# Reading a minibinder interface with ribonuclease P protein component 2

The target is archaeal ribonuclease P protein component 2, part of the enzyme that trims the 5′ ends of precursor tRNAs. Its binding site spans helices and strands, with exposed hydrophobic side chains bordered by lysines and arginines.

Target sequence: MKKLPPALRKRKRYIAFEIIAIKKINSKDLIVAIRESLLSLFGDYFSADAEIWLEYFNGRQGILRCNHTALNKVKIALTLVGKVKDCKVIPLILGVSGTIKKCKRKYLRGVGNASSSNRI

Starting minibinder, 66 residues: NKREELKEIMKENLEIYKKEFEKFIEEKKIKKENKEEEDEDEEDDIGDIGFQYQLFKILLEILLRN

A model of the two together, with the target as the first chain:
């Protein structure tokens, strides 16, 4: 109803993760699976309040945004995603940071930089 | 049948998380040997991978109890 004061607005957290699977996973299918897991575990209100967003995903590694207050539940929901469109997956959480830049630098640098030089 | 399938899936996930957790612990032990900071008070600091491992351990225990 009323706007929240700035001090009450939620900060964001960025979860770096890797998906272990026999093939690359489609990003749209992945976020659907994560949302379904979150909904199944914690209900509609919390799932909306968590404000999850897939900031980056290359088919194997990615960054999932959420509100800082939702971090632990979102970690649980991500961990419990067992399949994506009938492809078995095992999510690994690589780390958490307060910015996308730090998340990529600390946790994805060795794998996620394949396109940085654009060798084409 | 469903229960047995779930057990196998959980065991597979648990093994993966166990291996990754052991890697994390070994890296932490190397850091401790360098005496940079100490392991400090932290056997509780199991990292995100330790959380994932513990979650699947608990879930499998619950499943086996039934």
């Amino acid at each position: 109803m009323k706007k929240l004061p700035p001090a009450l607005r939620k900060r964001k957290r960025y979860i770096a993760f890797e998906i272990i699977a026999i093939k690359k996973i489609n990003s749209k299918d992945l976020i659907v699976a994560i949302r379904e897991s979150l909904l199944s575990l914690f209900g509609d209100y919390f799932s909306a309040d968590a404000e999850i967003w897939l900031e980056y995903f290359n088919g194997r590694q990615g960054i999932l945004r959420c509100n800082h207050t939702a971090l632990n539940k979102v970690k649980i929901a991500l961990t419990l995603v067992g399949k994506v469109k009938d492809c078995k997956v095992i999510p690994l959480i690589l780390g958490v940071s307060g910015t996308i830049k730090k998340c990529k630098r600390k946790y994805l640098r060795g794998v996620g930089n394949a396109s940085s030089s654009n060798r084409i | 049948n469903k229960r047995e399938e779930l057990k196998e899936i959980m065991k597979e996930n648990l093994e993966i998380y166990k291996k990754e957790f052991e890697k994390f612990i070994e890296e932490k032990k190397i850091k401790k040997e360098n005496k940079e900071e100490e392991d400090e008070d932290e056997e509780d600091d199991i990292g995100d991978i330790g959380f994932q491992y513990q979650l699947f351990k608990i879930l499998l225990e619950i499943l086996l109890r039934n």

Every structure here is computed, and every verdict on binding is drawn from those models without measurement.

Initially, the binder's first helix lies along target Lys88 and Ile90 to Leu92, while its second meets Lys75, Ile76, Thr79, Leu80 and Ile93. An acidic loop joins the two. Each step mutates the reference, meaning the best design so far.

## Step 1: I9W

Binder Ile9, in the first helix, only grazes target Lys88. Is I9W a gain or a loss for binding?

Prediction: Seemingly a loss. The variant cannot be placed reliably on the target, so there are no contacts to explain why. The starting design remains the reference.

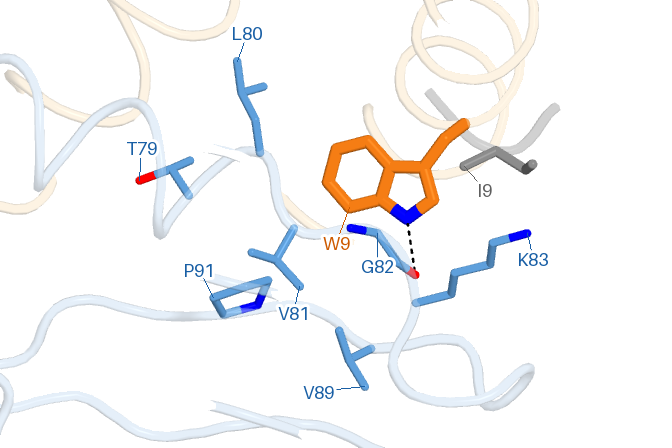
I9W near target Leu80, Gly82 and Pro91, with the old side chain gray, the new one orange and target residues blue. The close-ups each come from a single predicted structure, whose polar contacts are dashed; the text follows the consensus of the predictions, so the two can differ.

## Step 2: D48N/F56R

In the binder's second helix, Asp48 forms a salt bridge with target Lys75 and touches Ile93, while Phe56 rests against Thr79 and Leu80. Does D48N/F56R undermine what the reference does well?

Prediction: Yes, it undermines it, and no dependable pose emerges. Arginine may suit the nonpolar surface of Leu80 poorly, though either mutation could be responsible.

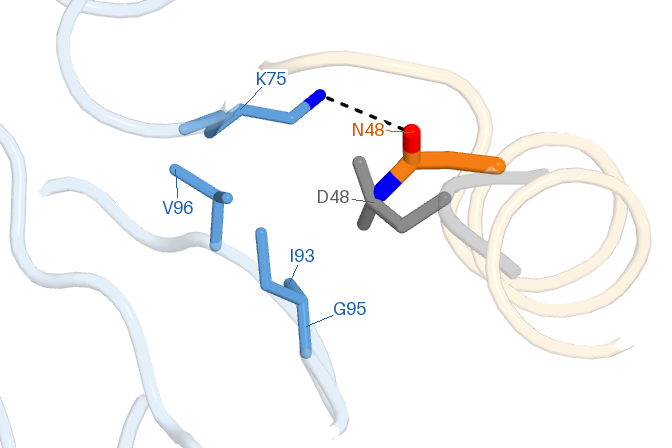
D48N beside target Lys75 and Ile93.

## Step 3: E20Y/D48N/L55I

Binder Glu20, in the first helix, leans on target Leu92. In the second, Asp48 pairs with Lys75 and touches Ile93, and Leu55 meets Thr79 and Leu80. Would one expect E20Y/D48N/L55I to bind less well than the reference?

Prediction: No, better binding is expected, and this becomes the reference. Tyr20 keeps Leu92, Asn48 hydrogen-bonds to Lys75 while retaining Ile93, and Ile55 additionally reaches Ile76.

Elsewhere, binder Phe24 gains target Leu94, Asp39 pairs with Lys102 and Asp41 meets Arg13, while the Glu12–Lys88 and Tyr17–Thr79 contacts lapse. Fuller hydrophobic coverage plausibly helps, but no single mutation can take the credit.

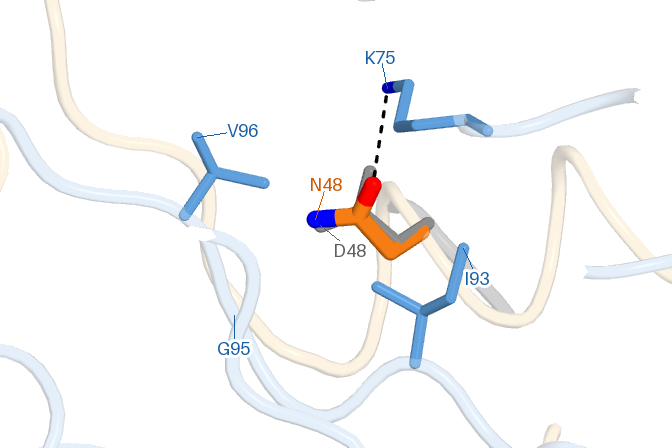
D48N with target Lys75, Ile93 and Val96.

## Step 4: F51M

Binder Phe51, in the second helix, lies against target Lys75 and Ile76. Does F51M make the binder less sticky?

Prediction: Yes, far less sticky, with no trustworthy placement. Methionine is also hydrophobic, so the broad, rigid ring is probably what this surface favors.

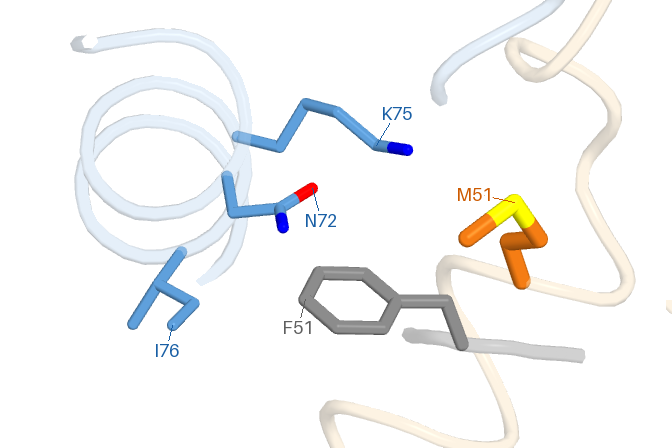
F51M beside target Asn72, Lys75 and Ile76.

## Step 5: N13Y/I49M/Q52W

Binder Asn13 hydrogen-bonds to target Lys88 and touches Ile90, and Ile49 skims Ile93. Gln52, in the second helix, contacts Leu92 and hydrogen-bonds to Thr79 and the backbone of Pro91 and Ile93. Would you call N13Y/I49M/Q52W a gain or a loss?

Prediction: Seemingly a large loss, leaving the pose uncertain. Tryptophan cannot reproduce glutamine's compact hydrogen-bond network, a likely cause, although the other mutations may contribute.

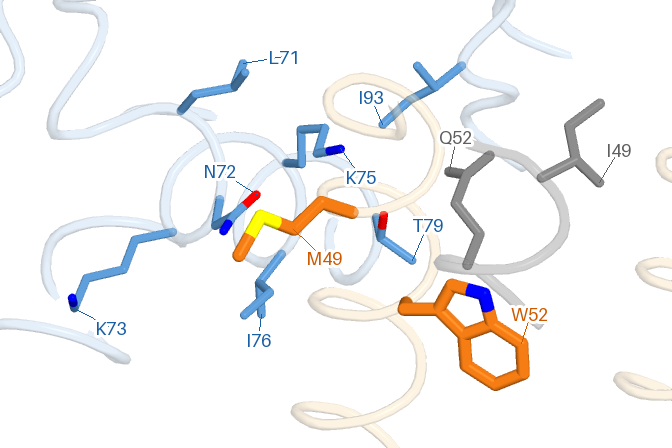
Q52W and I49M, overlaid on the earlier pose, near target Lys75, Thr79 and Ile93.

## Step 6: E37D/F56Q

Binder Glu37, in the loop, brushes target Lys106, and Phe56 covers Thr79 and Leu80. Does E37D/F56Q undercut the reference?

Prediction: Yes, it weakens binding. Asp37 stays peripheral, and Gln56 hardly reaches Thr79 and Leu80. Binder Glu12 regains its salt bridge to Lys88, but that apparently cannot offset the lost aromatic cover.

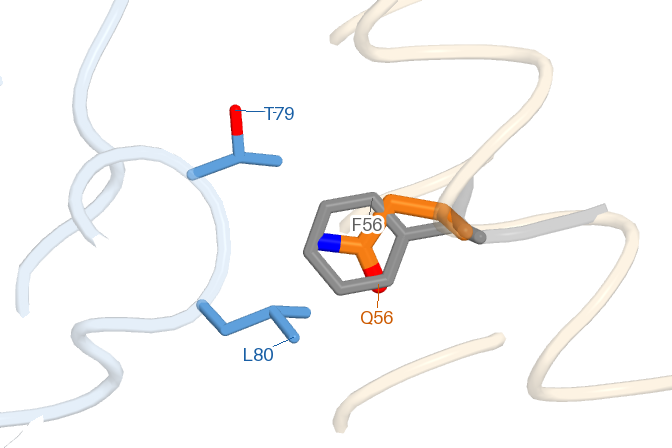
F56Q beside target Thr79 and Leu80.

## Step 7: I9L/E27D/E43Y

Binder Ile9 grazes target Lys88, and Glu27, also in the first helix, pairs with Arg109. Loop residue Glu43 pairs with Lys75 and lies against Val96, sharing a backbone hydrogen bond with it. Should we anticipate weaker binding from I9L/E27D/E43Y?

Prediction: Yes, much weaker, and the model settles on no convincing arrangement. Tyrosine removes one negative charge and aspartate shortens the reach of another, so disrupted salt bridges are a reasonable suspicion.

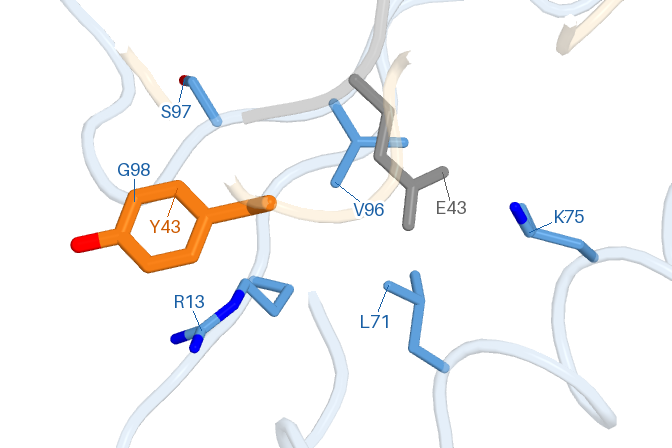
E43Y, overlaid on the earlier pose, near target Arg13, Lys75 and Val96.

## Step 8: E42D/F51L

Binder Glu42, in the loop, touches target Ser97 and bridges to Lys102 and Lys106. Phe51 meets Lys75 and Ile76. With E42D/F51L, does the binder lose stickiness?

Prediction: Yes, a great deal, and its position becomes unreliable. Losing the Phe51 ring may suffice, as with methionine, so the shorter acid cannot be judged separately.

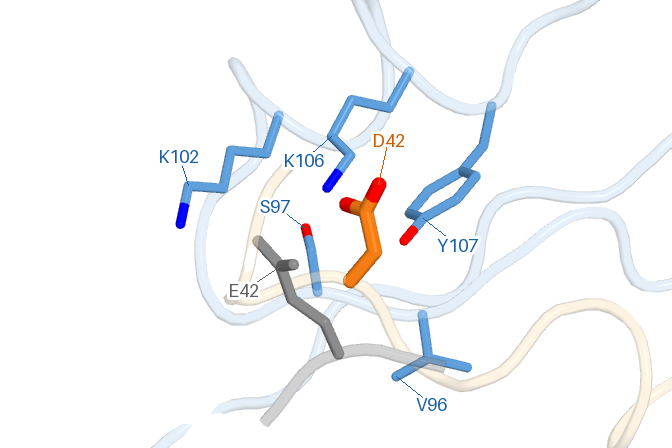
E42D, overlaid on the earlier pose, near target Ser97, Lys102 and Lys106.

## Step 9: I9W

Binder Ile9 still makes only glancing contact with target Lys88, but the reference now carries E20Y/D48N/L55I. Is I9W a gain or a loss here?

Prediction: Seemingly a gain, and it is carried forward. Trp9 reaches target Leu80 and Gly82, and binder Glu12 again pairs with Lys88. The binder-to-target contacts Asn13–Ile90, Asp45–Arg109 and Gln52–Leu92 fade.

The large ring probably extends the hydrophobic interface. Since the same mutation lost in step 1, its value appears to depend on the surrounding design.

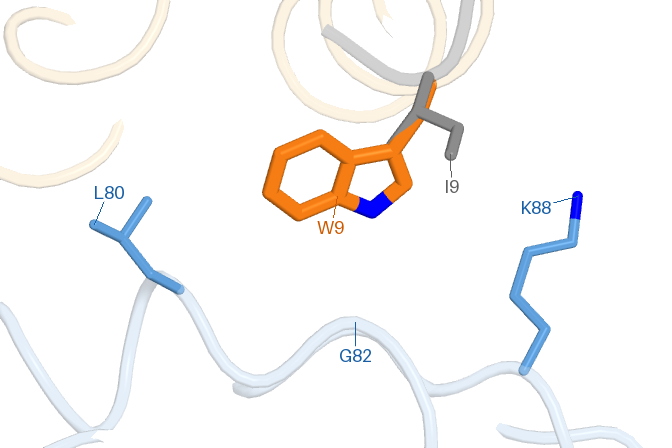
I9W with target Leu80, Gly82 and Lys88.

## Step 10: D44R/I49L

Binder Asp44, in the loop, lightly touches target Leu94, Gly95 and Tyr107, while Ile49 now rests on Leu92. Does D44R/I49L erode what the reference achieves?

Prediction: Yes, severely, with no credible docking. Arginine brings bulk and positive charge toward an already basic surface, although the altered branching at position 49 could also matter.

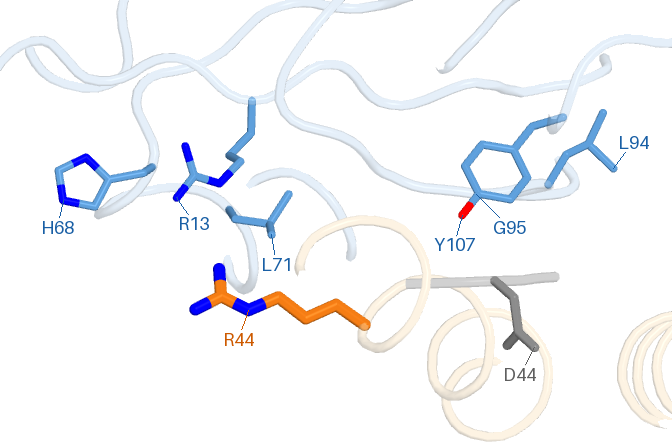
D44R, overlaid on the earlier pose, near target Arg13, Leu94 and Tyr107.

## Step 11: N13E/E36D/I49W

Binder Asn13 now just brushes target Ile90, loop residue Glu36 pairs with Arg105 and Lys106, and Ile49 contacts Leu92. Would one expect N13E/E36D/I49W to bind less well?

Prediction: Yes, far weaker binding is expected, and the complex is poorly defined. Tryptophan might crowd the target strand, or aspartate fall short of its partners; this step cannot separate the causes.

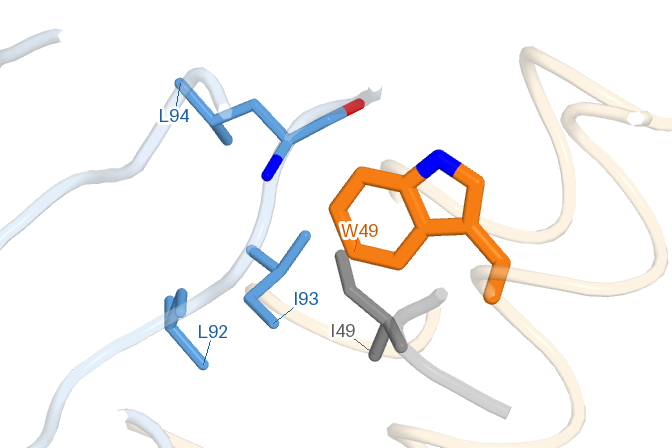
I49W beside target Leu92, Ile93 and Leu94.

## Step 12: Y20F/E42K

Binder Tyr20 sits against target Leu92, while Glu42 touches Ser97 and pairs with Lys102 and Lys106. Does Y20F/E42K leave the binder less sticky?

Prediction: Yes, much less, with no secure pose. Placing lysine opposite two lysines probably turns attraction into repulsion, while the cost of removing tyrosine's hydroxyl is unclear.

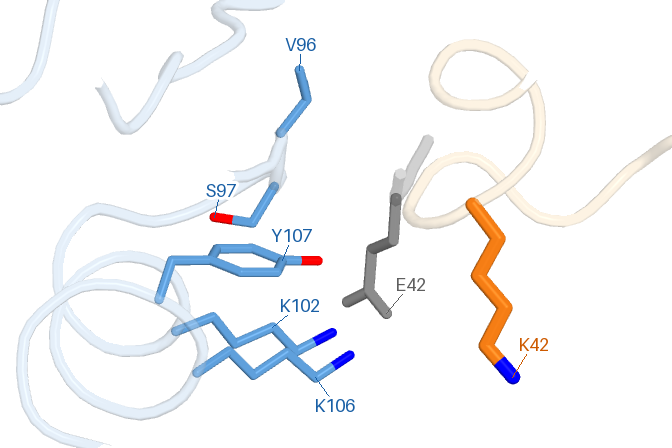
E42K near target Ser97, Lys102 and Lys106.

## Step 13: E42K

Now only binder Glu42 changes, the partner of target Ser97, Lys102 and Lys106. Is E42K alone a gain or a loss?

Prediction: Seemingly a loss. Lys42 finds no lasting partner, and its neighbor Glu43 loses its hold on target Val96 and its backbone hydrogen bond to Tyr107. Glu42 thus appears to anchor this stretch of loop. The drop is smaller than in step 12, suggesting that Y20F added to the damage there.

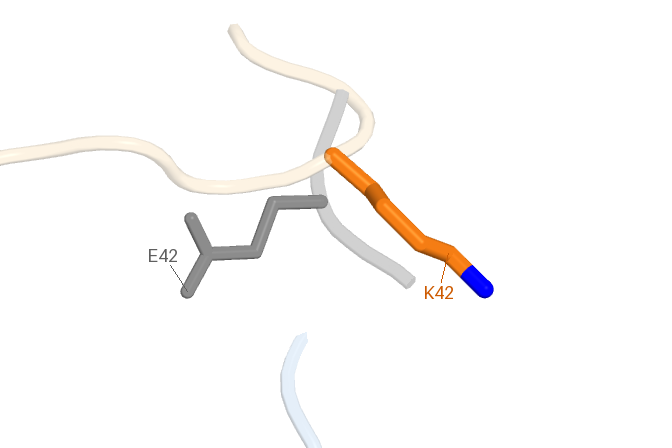
E42K with the old binder overlaid on the new pose and no target residue near enough to draw.

## Step 14: N13F/E42H/D45G

Binder Asn13 skims target Ile90, and Glu42 bridges to Lys102 and Lys106. Asp45, in the second helix, lies against Leu94 and shares a backbone hydrogen bond with it. Does N13F/E42H/D45G undermine the reference?

Prediction: Yes, greatly, and no reliable complex results. Histidine lacks the negative charge and glycine may loosen the helix, though the added bulk at position 13 is also suspect.

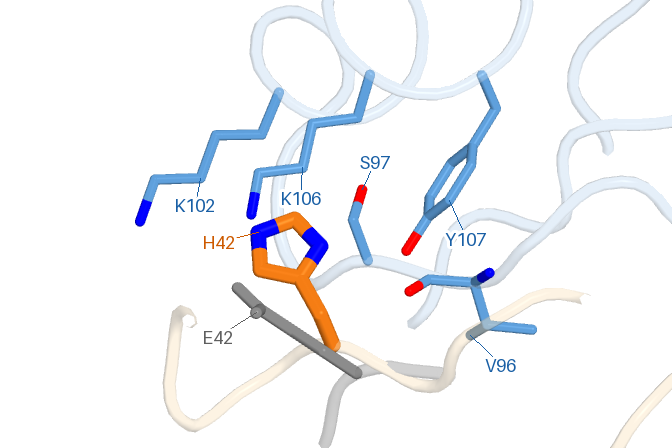
E42H near target Ser97, Lys102 and Lys106.

## Step 15: N13S/I16V

Both first-helix residues face target Ile90, binder Asn13 marginally and Ile16 more fully. Should we anticipate weaker binding from N13S/I16V?

Prediction: No, better binding is anticipated, and this becomes the reference. Ser13 still grazes Ile90, Val16 keeps its contact, and binder Glu42 nestles closer to Lys106. Smaller side chains may let the helix settle, but the contacts do little to explain the gain.

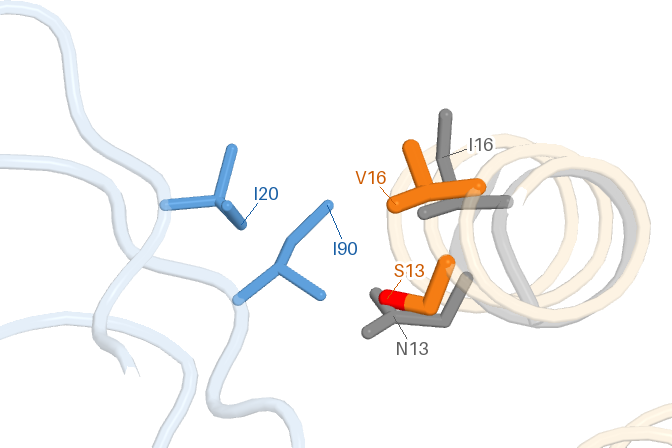
I16V and N13S beside target Ile20 and Ile90.

## Step 16: F56W

Binder Phe56 covers target Thr79 and Leu80, and Trp9 also touches Leu80. Does F56W make the binder less sticky?

Prediction: Yes, far less sticky. Trp56 keeps Leu80 and hydrogen-bonds to the backbone of Thr79, but Trp9 leaves Leu80 for Lys88. The two large rings seem to compete for space, a cost that new hydrogen bonds do not repay.

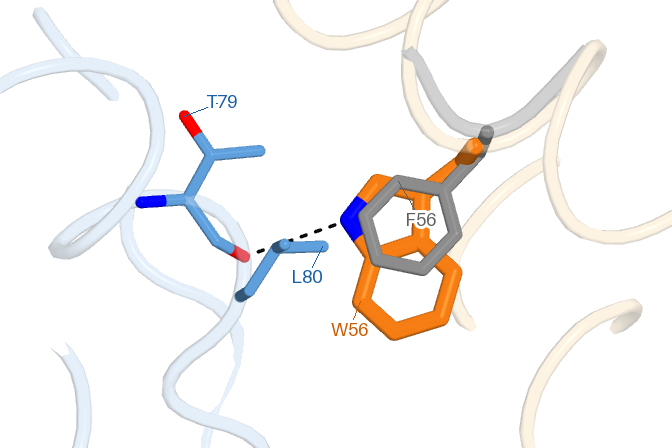
F56W beside target Thr79 and Leu80.

## Step 17: F21E/F56W

Binder Phe21, in the first helix, has no persistent target contact, while Phe56 meets Thr79 and Leu80. Is F21E/F56W a gain or a loss?

Prediction: Seemingly a large loss. Glu21 also finds no partner, Trp56 sits as in step 16, and Trp9 again trades Leu80 for Lys88. Binder Tyr20 picks up target Ile20, but F56W alone could account for the decline.

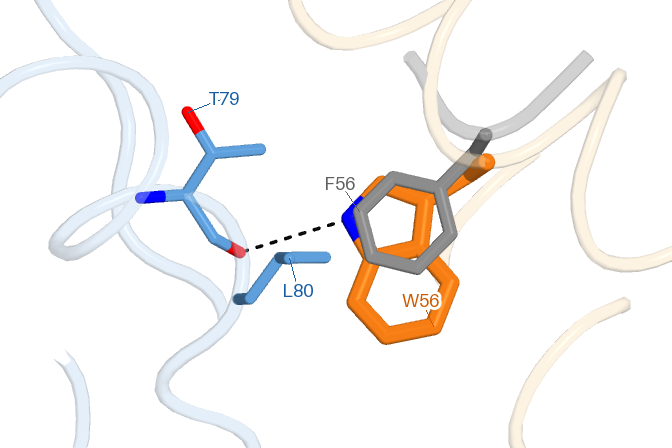
F56W with target Thr79 and Leu80.

## Step 18: Y17V/F24K/F56W

Binder Tyr17 spans target Ile90, Pro91 and Leu92, hydrogen-bonding to the Pro91 backbone. Phe24 covers Leu94, and Phe56 meets Thr79 and Leu80. Does Y17V/F24K/F56W undercut the reference?

Prediction: Yes, heavily, and the binder shifts. Val17 scarcely reaches Leu92, Lys24 makes no stable contact, and Trp56 retains only Thr79. Binder Val16 and Tyr20 find target Ile20 and Leu94, respectively, but the Glu42–Lys106 and Glu43–Lys75 salt bridges break. Stripping two rings from the first helix probably loosens its seating, though F56W is harmful by itself.

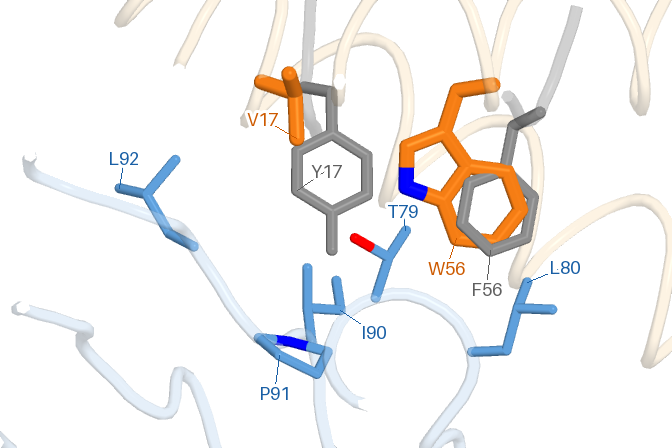
Y17V and F56W near target Thr79, Leu80, Ile90, Pro91 and Leu92.

## The resulting design

The best design comes from step 15 and carries I9W/N13S/I16V/E20Y/D48N/L55I. Its interface is confidently modelled, and it is predicted to bind far better than the start.

Final sequence: NKREELKEWMKESLEVYKKYFEKFIEEKKIKKENKEEEDEDEEDDIGNIGFQYQIFKILLEILLRN

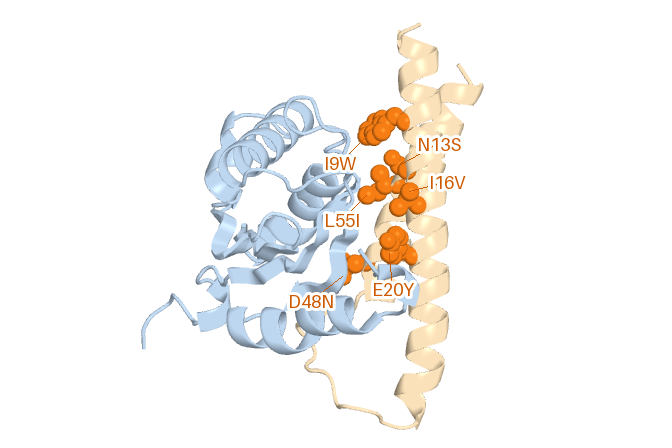
The final complex, with the target pale blue, the binder pale orange and side chains differing from the start as orange spheres.

## What this target wants

The predictions favor well-fitted hydrophobic cover. Binder Phe51 lies over target Lys75 and Ile76, with Ile55 and Phe56 continuing across Thr79 and Leu80. Tyr17, Tyr20 and Phe24 line the strand from Ile90 to Leu94. Trp9 helps once E20Y/D48N/L55I is present, and the small Ser13 and Val16 are favored as a pair.

They also favor retaining polar anchors: binder Gln52 bonding to target Thr79 and the strand backbone, Asn48 to Lys75, and acidic loop residues facing the basic rim. Glu42 has the most direct support, while the case for Glu43 and Gln52 rests on contacts and combined mutations.

The models argue against losing the ring at binder position 51, placing tryptophan or a polar side chain at 56, and putting positive charge in the loop opposite the target's lysines.